Nanobody recognition of a protein-L-isoaspartate O-methyltransferase

The target is protein-L-isoaspartate O-methyltransferase from Euryarchaeota, an enzyme that helps repair damaged proteins. Its site combines strands, loops and a stretch of helix, with acidic side chains set among aromatic and aliphatic ones.

Target sequence: MAKEGRKGQDHSAPRRFPVHSDVREKSAQRRLADSVRHHPEVTDPRVVEAIAKVPRTLFVPLEQRMRALDDAALPIGDAQTISAPHMVAIMSSVLRLAPGHRVLEVGTGSGYHAAVLAEMVGPAGRVFSVETVPRLAERARRDLDAAGYPEVVVVQGDGGLGLPGEAPFDRISIAAACPDIPDPLLAQLKVGGRMVVPYGQKDCTLITIDRTEDGYTTTDHGRCLFVPLTGRYGAATAPASGSTHP

Starting nanobody, 125 residues: QVQLQESGGGLVQAGGSLRLSCTTSGFAFSVYLMSWFRQAPGEEREFVGAISSSGGSTDYADSVEGRFTISRDNAKNTFYLQMNSLKTEDTAVYYCARRIISGGRRRPPSSYDVWGQGTQVTVSS

Computed backbone of the complex, before any changes:
Amino acid sequence: MAKEGRKGQDHSAPRRFPVHSDVREKSAQRRLADSVRHHPEVTDPRVVEAIAKVPRTLFVPLEQRMRALDDAALPIGDAQTISAPHMVAIMSSVLRLAPGHRVLEVGTGSGYHAAVLAEMVGPAGRVFSVETVPRLAERARRDLDAAGYPEVVVVQGDGGLGLPGEAPFDRISIAAACPDIPDPLLAQLKVGGRMVVPYGQKDCTLITIDRTEDGYTTTDHGRCLFVPLTGRYGAATAPASGSTHP
Amino acid sequence: QVQLQESGGGLVQAGGSLRLSCTTSGFAFSVYLMSWFRQAPGEEREFVGAISSSGGSTDYADSVEGRFTISRDNAKNTFYLQMNSLKTEDTAVYYCARRIISGGRRRPPSSYDVWGQGTQVTVSS
């Protein structure tokens, strides 16, 4: 039998059915990771290895599966997208992640970027991810569990408020367009910490903001496109849906 | 709501001094680069000077270098222009403006996303 040679697929059947042993899919994940390496801002080879390891196919809807390992943004429902792998790689590289970091992600979306962040920070670190849309948060929790990242904490809520109870963070990654930087997120960044954010409405400039003893400094990393951040500064809760309006 | 409000303009004799203030609200002031521009009647807006988000770096137009000083107080969300040795050619409406990107000292007005309403400075001979 041509596919014989391993103890069968992982069919011992917990409620989750990970699809992590497909040799063709793992080869395709490696090719995807290798392809993003050539982008100028992908400067951390550990990001490339994380992309090769994280099973991106588990984070897309079935109708997008044929394209899951293309370097492209894909629709995931609720007017949201899973970011293109090269964008995930650029954002993760410019963050300057390290093992042990506490990382806040704003805009969980599919959960894919959260999994990449989890690989980067390792078992000594922690990823907290906030998603406004309840259905996306629930799906991301399931998909993260199935992909082997149950340690990622997904919280449904207004990401612009951060997570004060888990603050401060070494790194903050904002996966949504911000025409104005949320004050709570700046306050929750450690001195010496860094945040990455798409600055603008839809056609954005990707920037990093470093917190120093005396304030903040900002670096330009080029153009990008993101869906708008939703919720309100200072509000206890965000609107449940309609996240693409201000 | 994001707001920038200039104040401190007025009439002054040549050789005199004025201090302009730009009071801001509704945004994270400390991460923005701030600039002063001015516009004389019939002219385009002209760069006066800029200050980095931390206050550690400044840039000035050649016409005001050595006479004007820009400063900021991030605790008060306020940005200042001290104008000394004023000349009649300094007569203009003065605007404060913000931008997020730190690179580059001089940028065209299109790089700034929020502007104040302006304050008139008139220098009499």
């Amino acid at each position: 039998m041509a596919k014989e040679g391993r103890k069968g697929q992982d069919h011992s059947a917990p409620r989750r059915f990970p699809v992590h042993s497909d040799v063709r899919e793992k080869s395709a994940q490696r090719r995807l990771a290798d392809s993003v390496r050539h982008h100028p801002e992908v400067t951390d080879p550990r990001v490339v290895e994380a992309i090769a390891k994280v099973p991106r196919t588990l984070f897309v809807p079935l109708e997008q599966r044929m394209r899951a390992l293309d370097d492209a943004a894909l629709p995931i429902g609720d007017a949201q997208t899973i970011s293109a792998p090269h964008m995930v790689a650029i954002m993760s590289s410019v963050l300057r992640l390290a093992p042990g970091h506490r990382v806040l992600e704003v805009g969980t979306g599919s959960g894919y970027h959260a999994a990449v962040l989890a690989e980067m920070v390792g078992p000594a670190g922690r990823v907290f991810s906030v998603e406004t849309v309840p259905r996306l948060a629930e799906r991301a929790r399931r998909d993260l569990d199935a992909a082997g990242y149950p340690e990622v904490v997904v919280v449904q809520g207004d990401g612009g408020l951060g997570l004060p109870g888990e603050a401060p963070f070494d790194r903050i990654s904002i996966a949504a367009a911000c025409p104005d930087i949320p004050d709570p997120l700046l306050a929750q960044l450690k001195v010496g910490g860094r945040m990455v954010v798409p600055y603008g409405q839809k056609d954005c400039t990707l920037i990093t903001i470093d917190r120093t003893e005396d304030g903040y400094t900002t670096t330009d990393h080029g153009r990008c496109l993101f869906v708008p951040l939703t919720g309100r500064y200072g509000a206890a809760t965000a609107p449940a849906s309609g996240s693409t309006h201000p | 709501q994001v707001q920038l409000q200039e104040s401190g303009g007025g009439l002054v004799q040549a050789g005199g001094s004025l201090r302009l203030s730009c009071t801001t609200s509704g945004f994270a002031f400390s991460v923005y680069l701030m600039s002063w521009f001015r516009q004389a009647p019939g002219e385009e807006r002209e760069f006066v000077g800029a200050i980095s988000s931390s206050g550690g770096s400044t840039d000035y137009a050649d016409s005001v270098e050595g006479r004007f000083t820009i400063s900021r107080d991030n605790a008060k969300n306020t940005f200042y222009l001290q104008m000394n040795s004023l000349k009649t050619e300094d007569t203009a409406v003065y605007y404060c403006a913000r931008r997020i990107i730190s690179g580059g000292r001089r940028r065209p007005p299109s790089s700034y996303d929020v502007w104040g309403q302006g304050t008139q400075v008139t220098v009499s001979s």

Numbering runs sequentially along each chain and follows no antibody scheme. All structures and binding outcomes here are predicted, not measured.

At the start, the binder's first recognition loop, CDR1, rests Ser30 and Val31 on target Tyr216, with Val31 also reaching target Leu186. In CDR2, Ser53 hydrogen-bonds to the Tyr216 backbone. In CDR3, Arg98 forms a salt bridge with target Asp180, Ile100 lies against target Tyr199 and Ile207, and Ile101 meets target Asp220. Binder Ser102 and Asp113 hydrogen-bond to the target's Thr218 backbone and Tyr199, respectively. Each trial makes swaps in the best binder so far, called the reference, and is judged against it.

In trial 1, S30L/S53N/S54I/I100F is predicted to be unfavorable for binding. Three binder serines near target Tyr216 grow larger, and an aromatic ring replaces the isoleucine against target Tyr199 and Ile207. No reliable pose emerges. Crowding is plausible, but no single swap can be blamed.

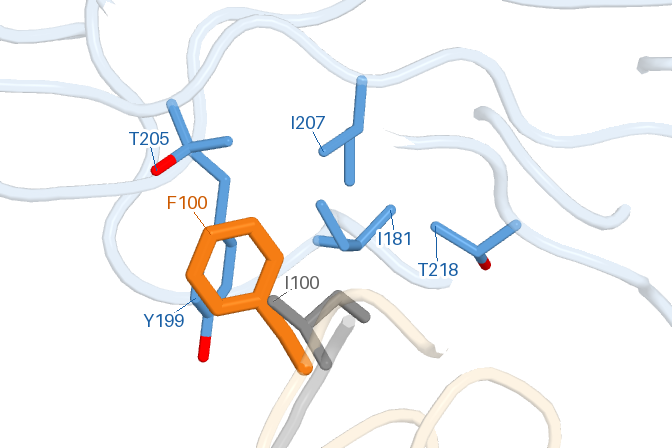
I100F overlaid on the reference pose, with the old side chain gray, the new one orange, and target residues including Tyr199 and Ile207 blue. Each close-up shows one of several predicted models, with close polar atoms joined by dashes; the text counts only contacts that most of the models share.

Once S102L is made in trial 2, the binder is expected to hold the target more loosely. Leucine lacks the hydroxyl that serine offers the target's Thr218 backbone, and its bulk may fit poorly beside that strand. Its own contacts remain uncertain.

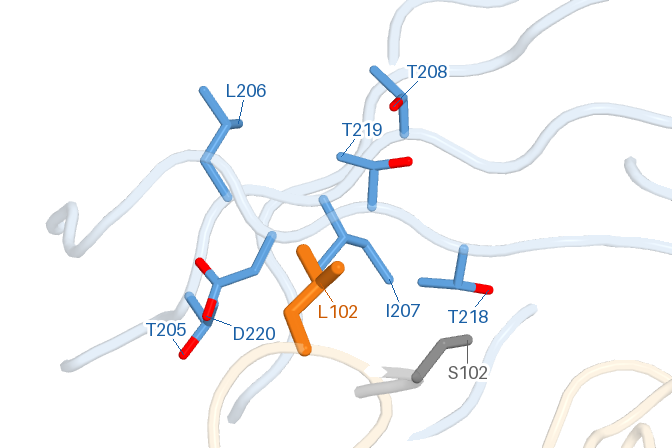
S102L overlaid on the reference pose near target Thr218 and Asp220.

If the binder takes on Y32R/I101H, as in trial 3, engagement will likely be impaired. Binder Tyr32 lay against target Tyr199, and Ile101 against target Asp220. The variant cannot be placed with confidence, which suggests that more polar groups replace this packing poorly, even on an acidic surface.

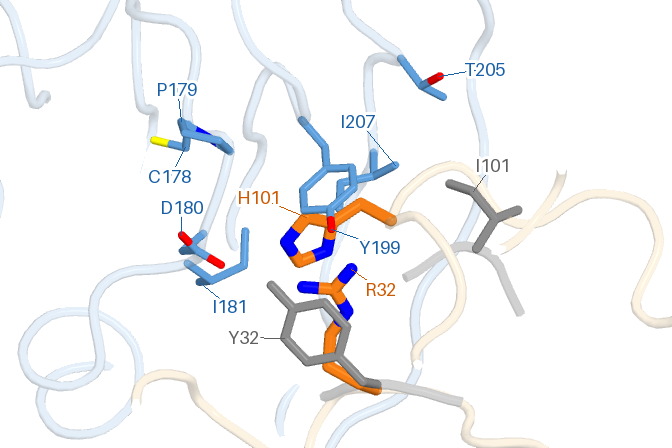
Y32R/I101H overlaid on the reference pose near target Asp180, Tyr199 and Ile207.

Trial 4 evaluates I100L, and the result is a looser predicted binder than the reference. Leucine is similarly hydrophobic but branches one carbon farther out. With no dependable pose, one can only infer that shape matters beside target Tyr199 and Ile207.

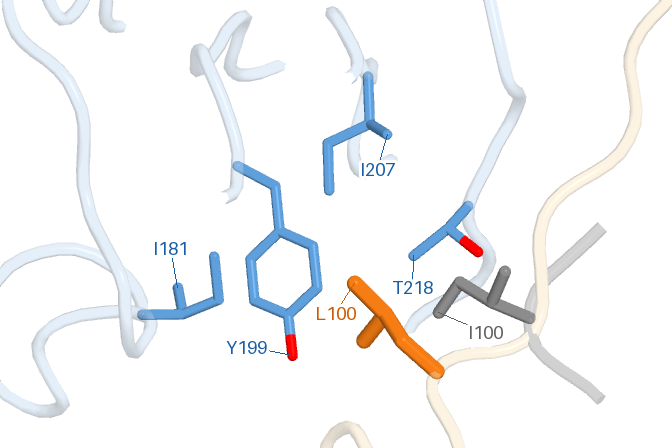
I100L beside target Ile181, Tyr199, Ile207 and Thr218.

In trial 5, Y32K/I101Q lowers predicted affinity. Flexible polar chains replace the groups touching target Tyr199 and Asp220, and the binder's placement becomes unclear. Lost packing may again be responsible, though the two positions remain unseparated.

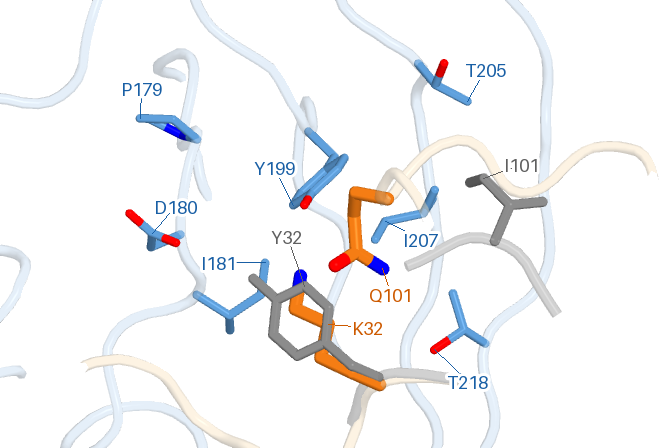
Y32K/I101Q overlaid on the reference pose near target Asp180, Tyr199 and Thr218.

In trial 6, F27N is computed to be favorable for binding. The CDR1 phenylalanine only grazed target Asp180. Asparagine hydrogen-bonds to it through both side chain and backbone, and lies against target Asp183 and Tyr233. Binder Val2 now touches Asp180 too, while binder Ala28 meets target Ile181 and makes a backbone hydrogen bond to Asp183. A small amide apparently suits this acidic patch better than a nonpolar ring. The variant becomes the reference.

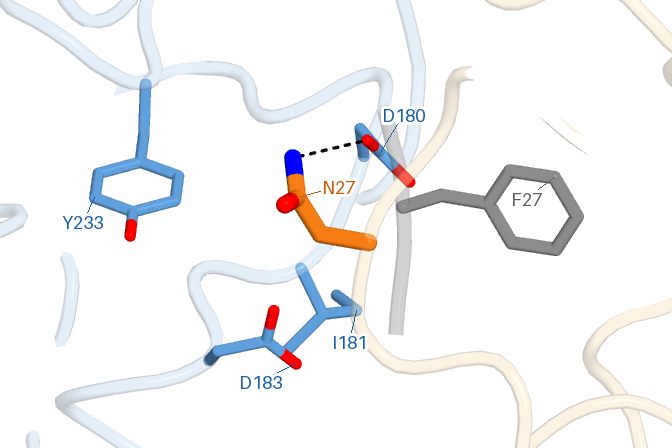
F27N near target Asp180, Asp183 and Tyr233, with the old binder overlaid on the new pose.

Once N27F/A28I is introduced in trial 7, modelled binding is much looser. Phenylalanine removes the amide bonded to target Asp180, and isoleucine adds bulk where alanine met target Ile181 and Asp183. No trustworthy pose remains, and either swap could contribute.

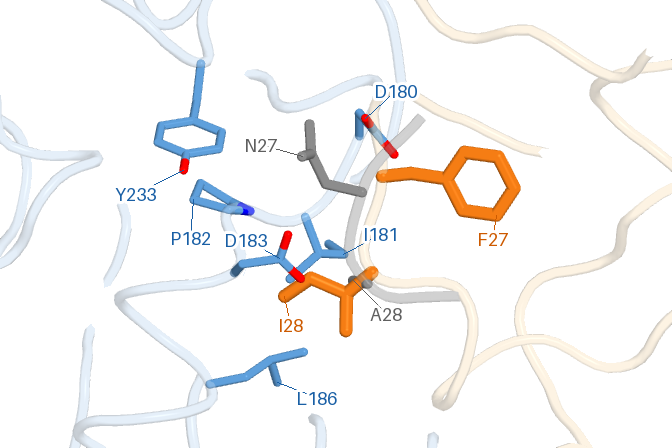
N27F/A28I overlaid on the reference pose near target Asp180, Ile181 and Asp183.

With S54N/P108S in trial 8, engagement will likely be enhanced. Binder Ser54 scarcely reached target Asp214, whereas the longer asparagine hydrogen-bonds to its backbone. Binder Ile100 adds contact with target Ile181, and Ser102 gains a backbone-to-backbone hydrogen bond with target Thr218. Position 108 has no lasting contact either way, but losing proline may let CDR3 adjust. Both swaps are carried forward.

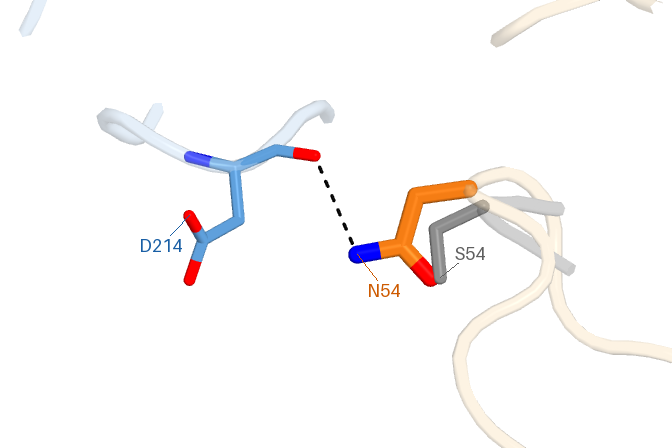
S54N beside target Asp214.

Trial 9 tests S30E/L33A/R99Q/S111A, giving a tighter predicted binder than the reference. Binder Glu30 lies against target Tyr216, which serine only brushed, although it approaches the like charge of target Asp183. The other three positions make no steady contact before or after, and binder Ser102 newly touches target Thr217. These contacts only partly explain the gain. All four swaps enter the reference.

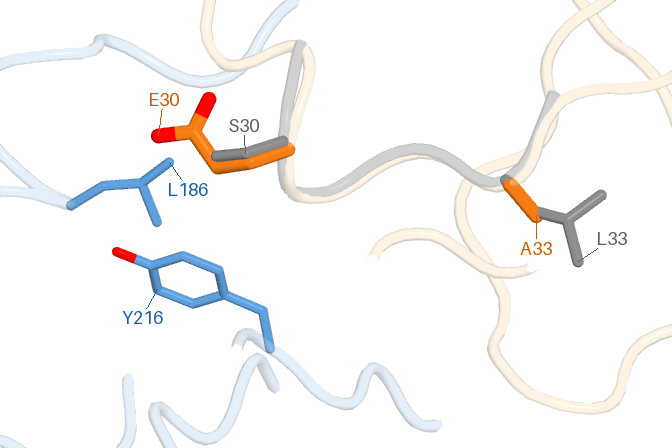
S30E/L33A with target Leu186 and Tyr216.

In trial 10, N27F/E30S/S102T/G104S sharply lowers computed affinity. The pose shifts. Binder Phe27 loses the hydrogen bonds to target Asp180, and Thr102 leaves target Thr218 to skim the target's Tyr199 and Ile207. Binder Ser30 still meets target Tyr216, and position 104 stays unengaged. Binder Tyr32 also loses the hydrogen bonds it makes in the reference to target Asp180 and Ile181, so polar anchoring seems to fail in both loops.

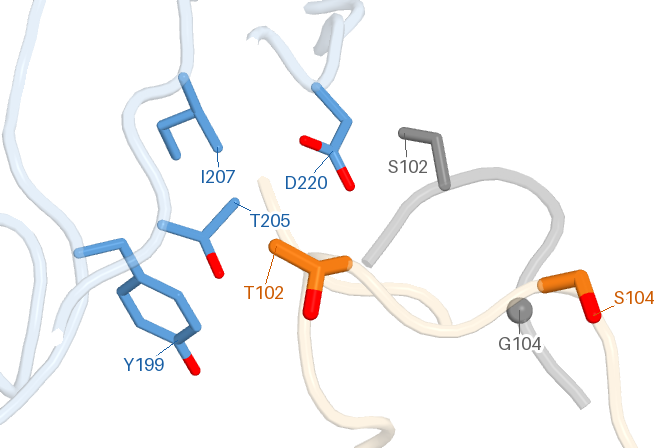
S102T/G104S near target Tyr199, Ile207 and Asp220, with the old binder overlaid on the new pose.

In trial 11, V31I/D113F is predicted to be strongly unfavorable. The binder sits differently, with Ile31 keeping target Tyr216 but exchanging the target's Leu186 for Thr218. Binder Phe113 spreads over target Pro179, Tyr199, Gly200 and Gln201, without aspartate's hydrogen bond to Tyr199. The added nonpolar surface apparently fails to compensate.

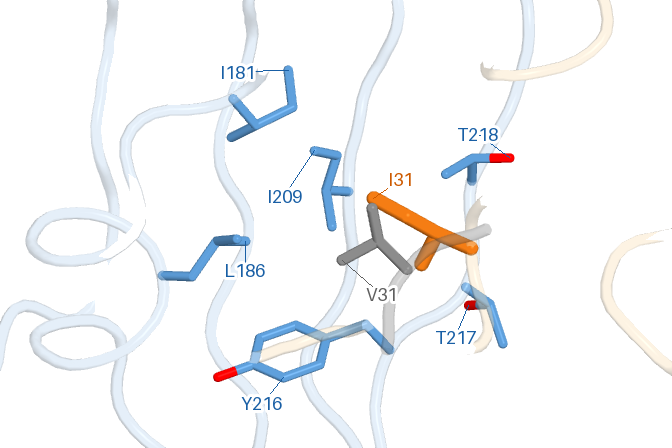
V31I among target Leu186, Tyr216 and Thr218.

Once the binder carries R98Y/S102H, in trial 12, it is expected to bind far more loosely. Its Arg98 paired with target Asp180 and hydrogen-bonded to the target's Tyr199 and Pro179 backbone. Tyrosine cannot supply that charge, and histidine may be too large beside target Thr218. The new arrangement is unresolved.

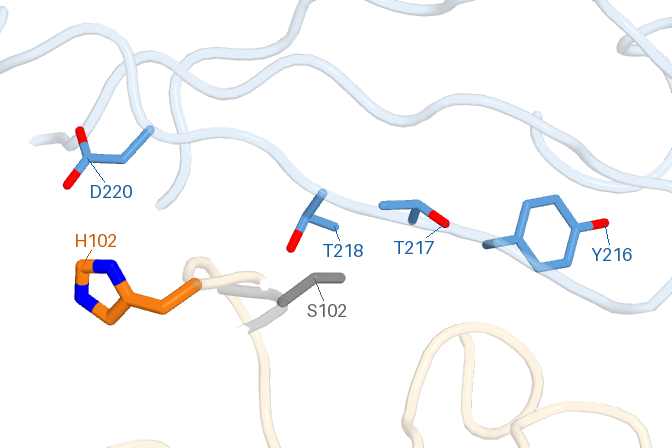
S102H beside target Thr217, Thr218 and Asp220.

If the binder acquires E30L/I100N/I101S/S102T, as in trial 13, engagement will likely be severely impaired. No credible pose is found. Making both CDR3 isoleucines polar probably costs packing from target Ile181 across to Asp220, but the residues facing target Tyr216 and Thr218 change as well.

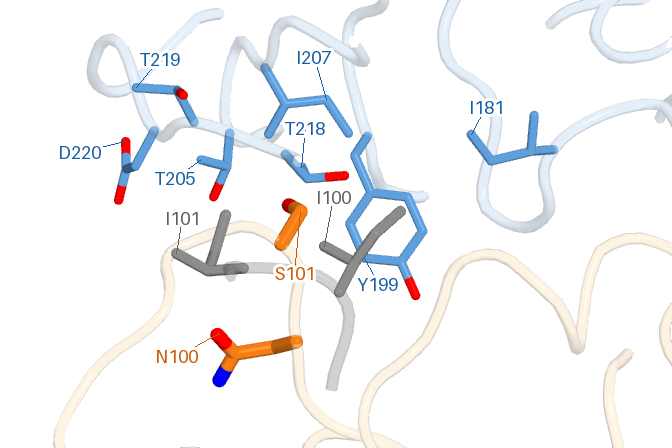
I100N/I101S overlaid on the reference pose near target Tyr199, Ile207 and Asp220.

Trial 14 examines N27Y/A28G/R98L/I100T, and the modelled binder is much looser than the reference. The amide and positive charge directed at target Asp180 both disappear, while glycine and threonine offer target Ile181 less nonpolar surface. Without a settled pose or separate swaps, these losses cannot be weighed individually.

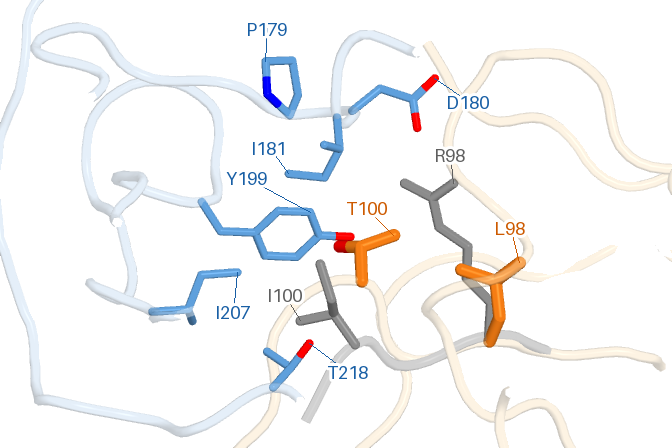
R98L/I100T overlaid on the reference pose near target Asp180, Ile181 and Tyr199.

In trial 15, E30S/R98S greatly reduces predicted affinity. Binder Ser30 hardly reaches target Tyr216, and Ser98 keeps none of arginine's contacts. Binder Tyr32 also lets go of target Asp180, Ile181 and Tyr199, although Asn27 gains some packing against Asp180. Arginine may therefore help organize its neighbors, though its effect is not isolated.

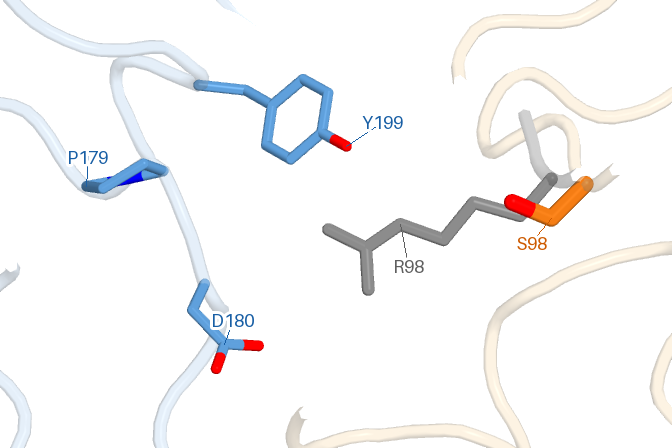
R98S beside target Pro179, Asp180 and Tyr199.

In trial 16, I100L/G104R is computed to be unfavorable for binding. Binder Leu100 retains isoleucine's packing partners and adds a backbone hydrogen bond to target Thr218, while Arg104 forms a salt bridge with target Asp220 where glycine had no steady contact. However, binder Ser102 loses its packing on target Thr217 and Thr218 and its backbone pairing with the latter. Given trial 4, leucine may be unsettling the loop's fit.

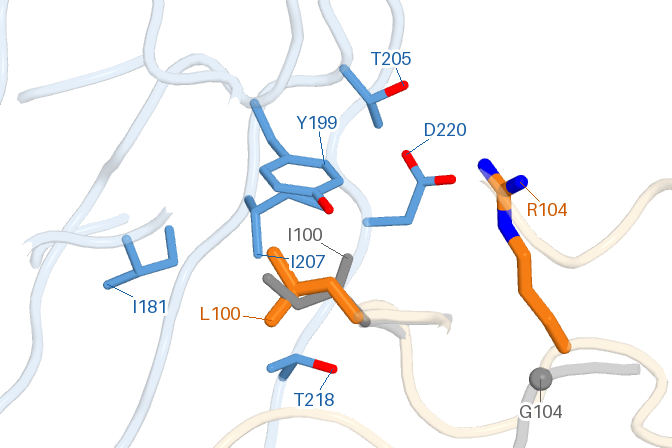
I100L/G104R among target Tyr199, Ile207, Thr218 and Asp220.

Once A28K/Y32K/I100A/D113I is installed in trial 17, predicted binding is far looser, and no clear pose survives. Lysines replace the binder's compact alanine and hydrogen-bonding tyrosine near target Ile181, position 100 shrinks, and Ile113 cannot keep aspartate's bond. Altering three partners of target Tyr199 together plausibly undermines the interface.

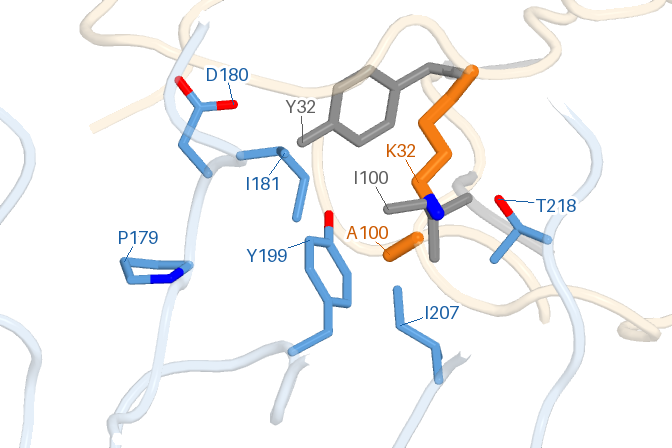
Y32K/I100A overlaid on the reference pose near target Asp180, Ile181 and Tyr199.

The best design is that of trial 9, carrying F27N/S30E/L33A/S54N/R99Q/P108S/S111A. It is predicted to bind far better than the start, with a confidently modelled interface.

Final sequence: QVQLQESGGGLVQAGGSLRLSCTTSGNAFEVYAMSWFRQAPGEEREFVGAISSNGGSTDYADSVEGRFTISRDNAKNTFYLQMNSLKTEDTAVYYCARQIISGGRRRSPSAYDVWGQGTQVTVSS

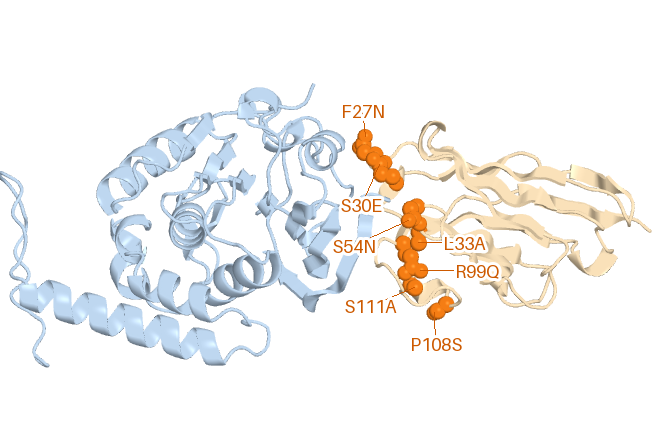
The final complex, with the target pale blue, the binder pale orange and side chains changed from the start as orange spheres.

The predictions favor a binder that surrounds target Asp180 with polar partners: a small amide at position 27, tyrosine at 32 and arginine at 98. F27N is the only gain traced to a single swap. They also favor closely fitted packing, with binder Ile100 among target Ile181, Tyr199 and Ile207, Ile101 beside it, and compact Ala28 and Val31 in CDR1. Binder Ser102 suits the target strand at Thr218, Asp113 bonds to target Tyr199, and Asn54 reaches the target's Asp214 backbone. Binder Glu30 on target Tyr216 is tolerated despite a nearby like charge. Apart from positions 27, 100 and 102, these preferences rest on contacts and combined swaps.

The predictions disfavor aromatic rings at binder position 27, larger residues at 102, replacement of Ile100 even by leucine, and combinations that remove Tyr32, Arg98 or Asp113. On this target, a new salt bridge or extra nonpolar surface appears to be worth little if the existing hydrogen bonds are disturbed.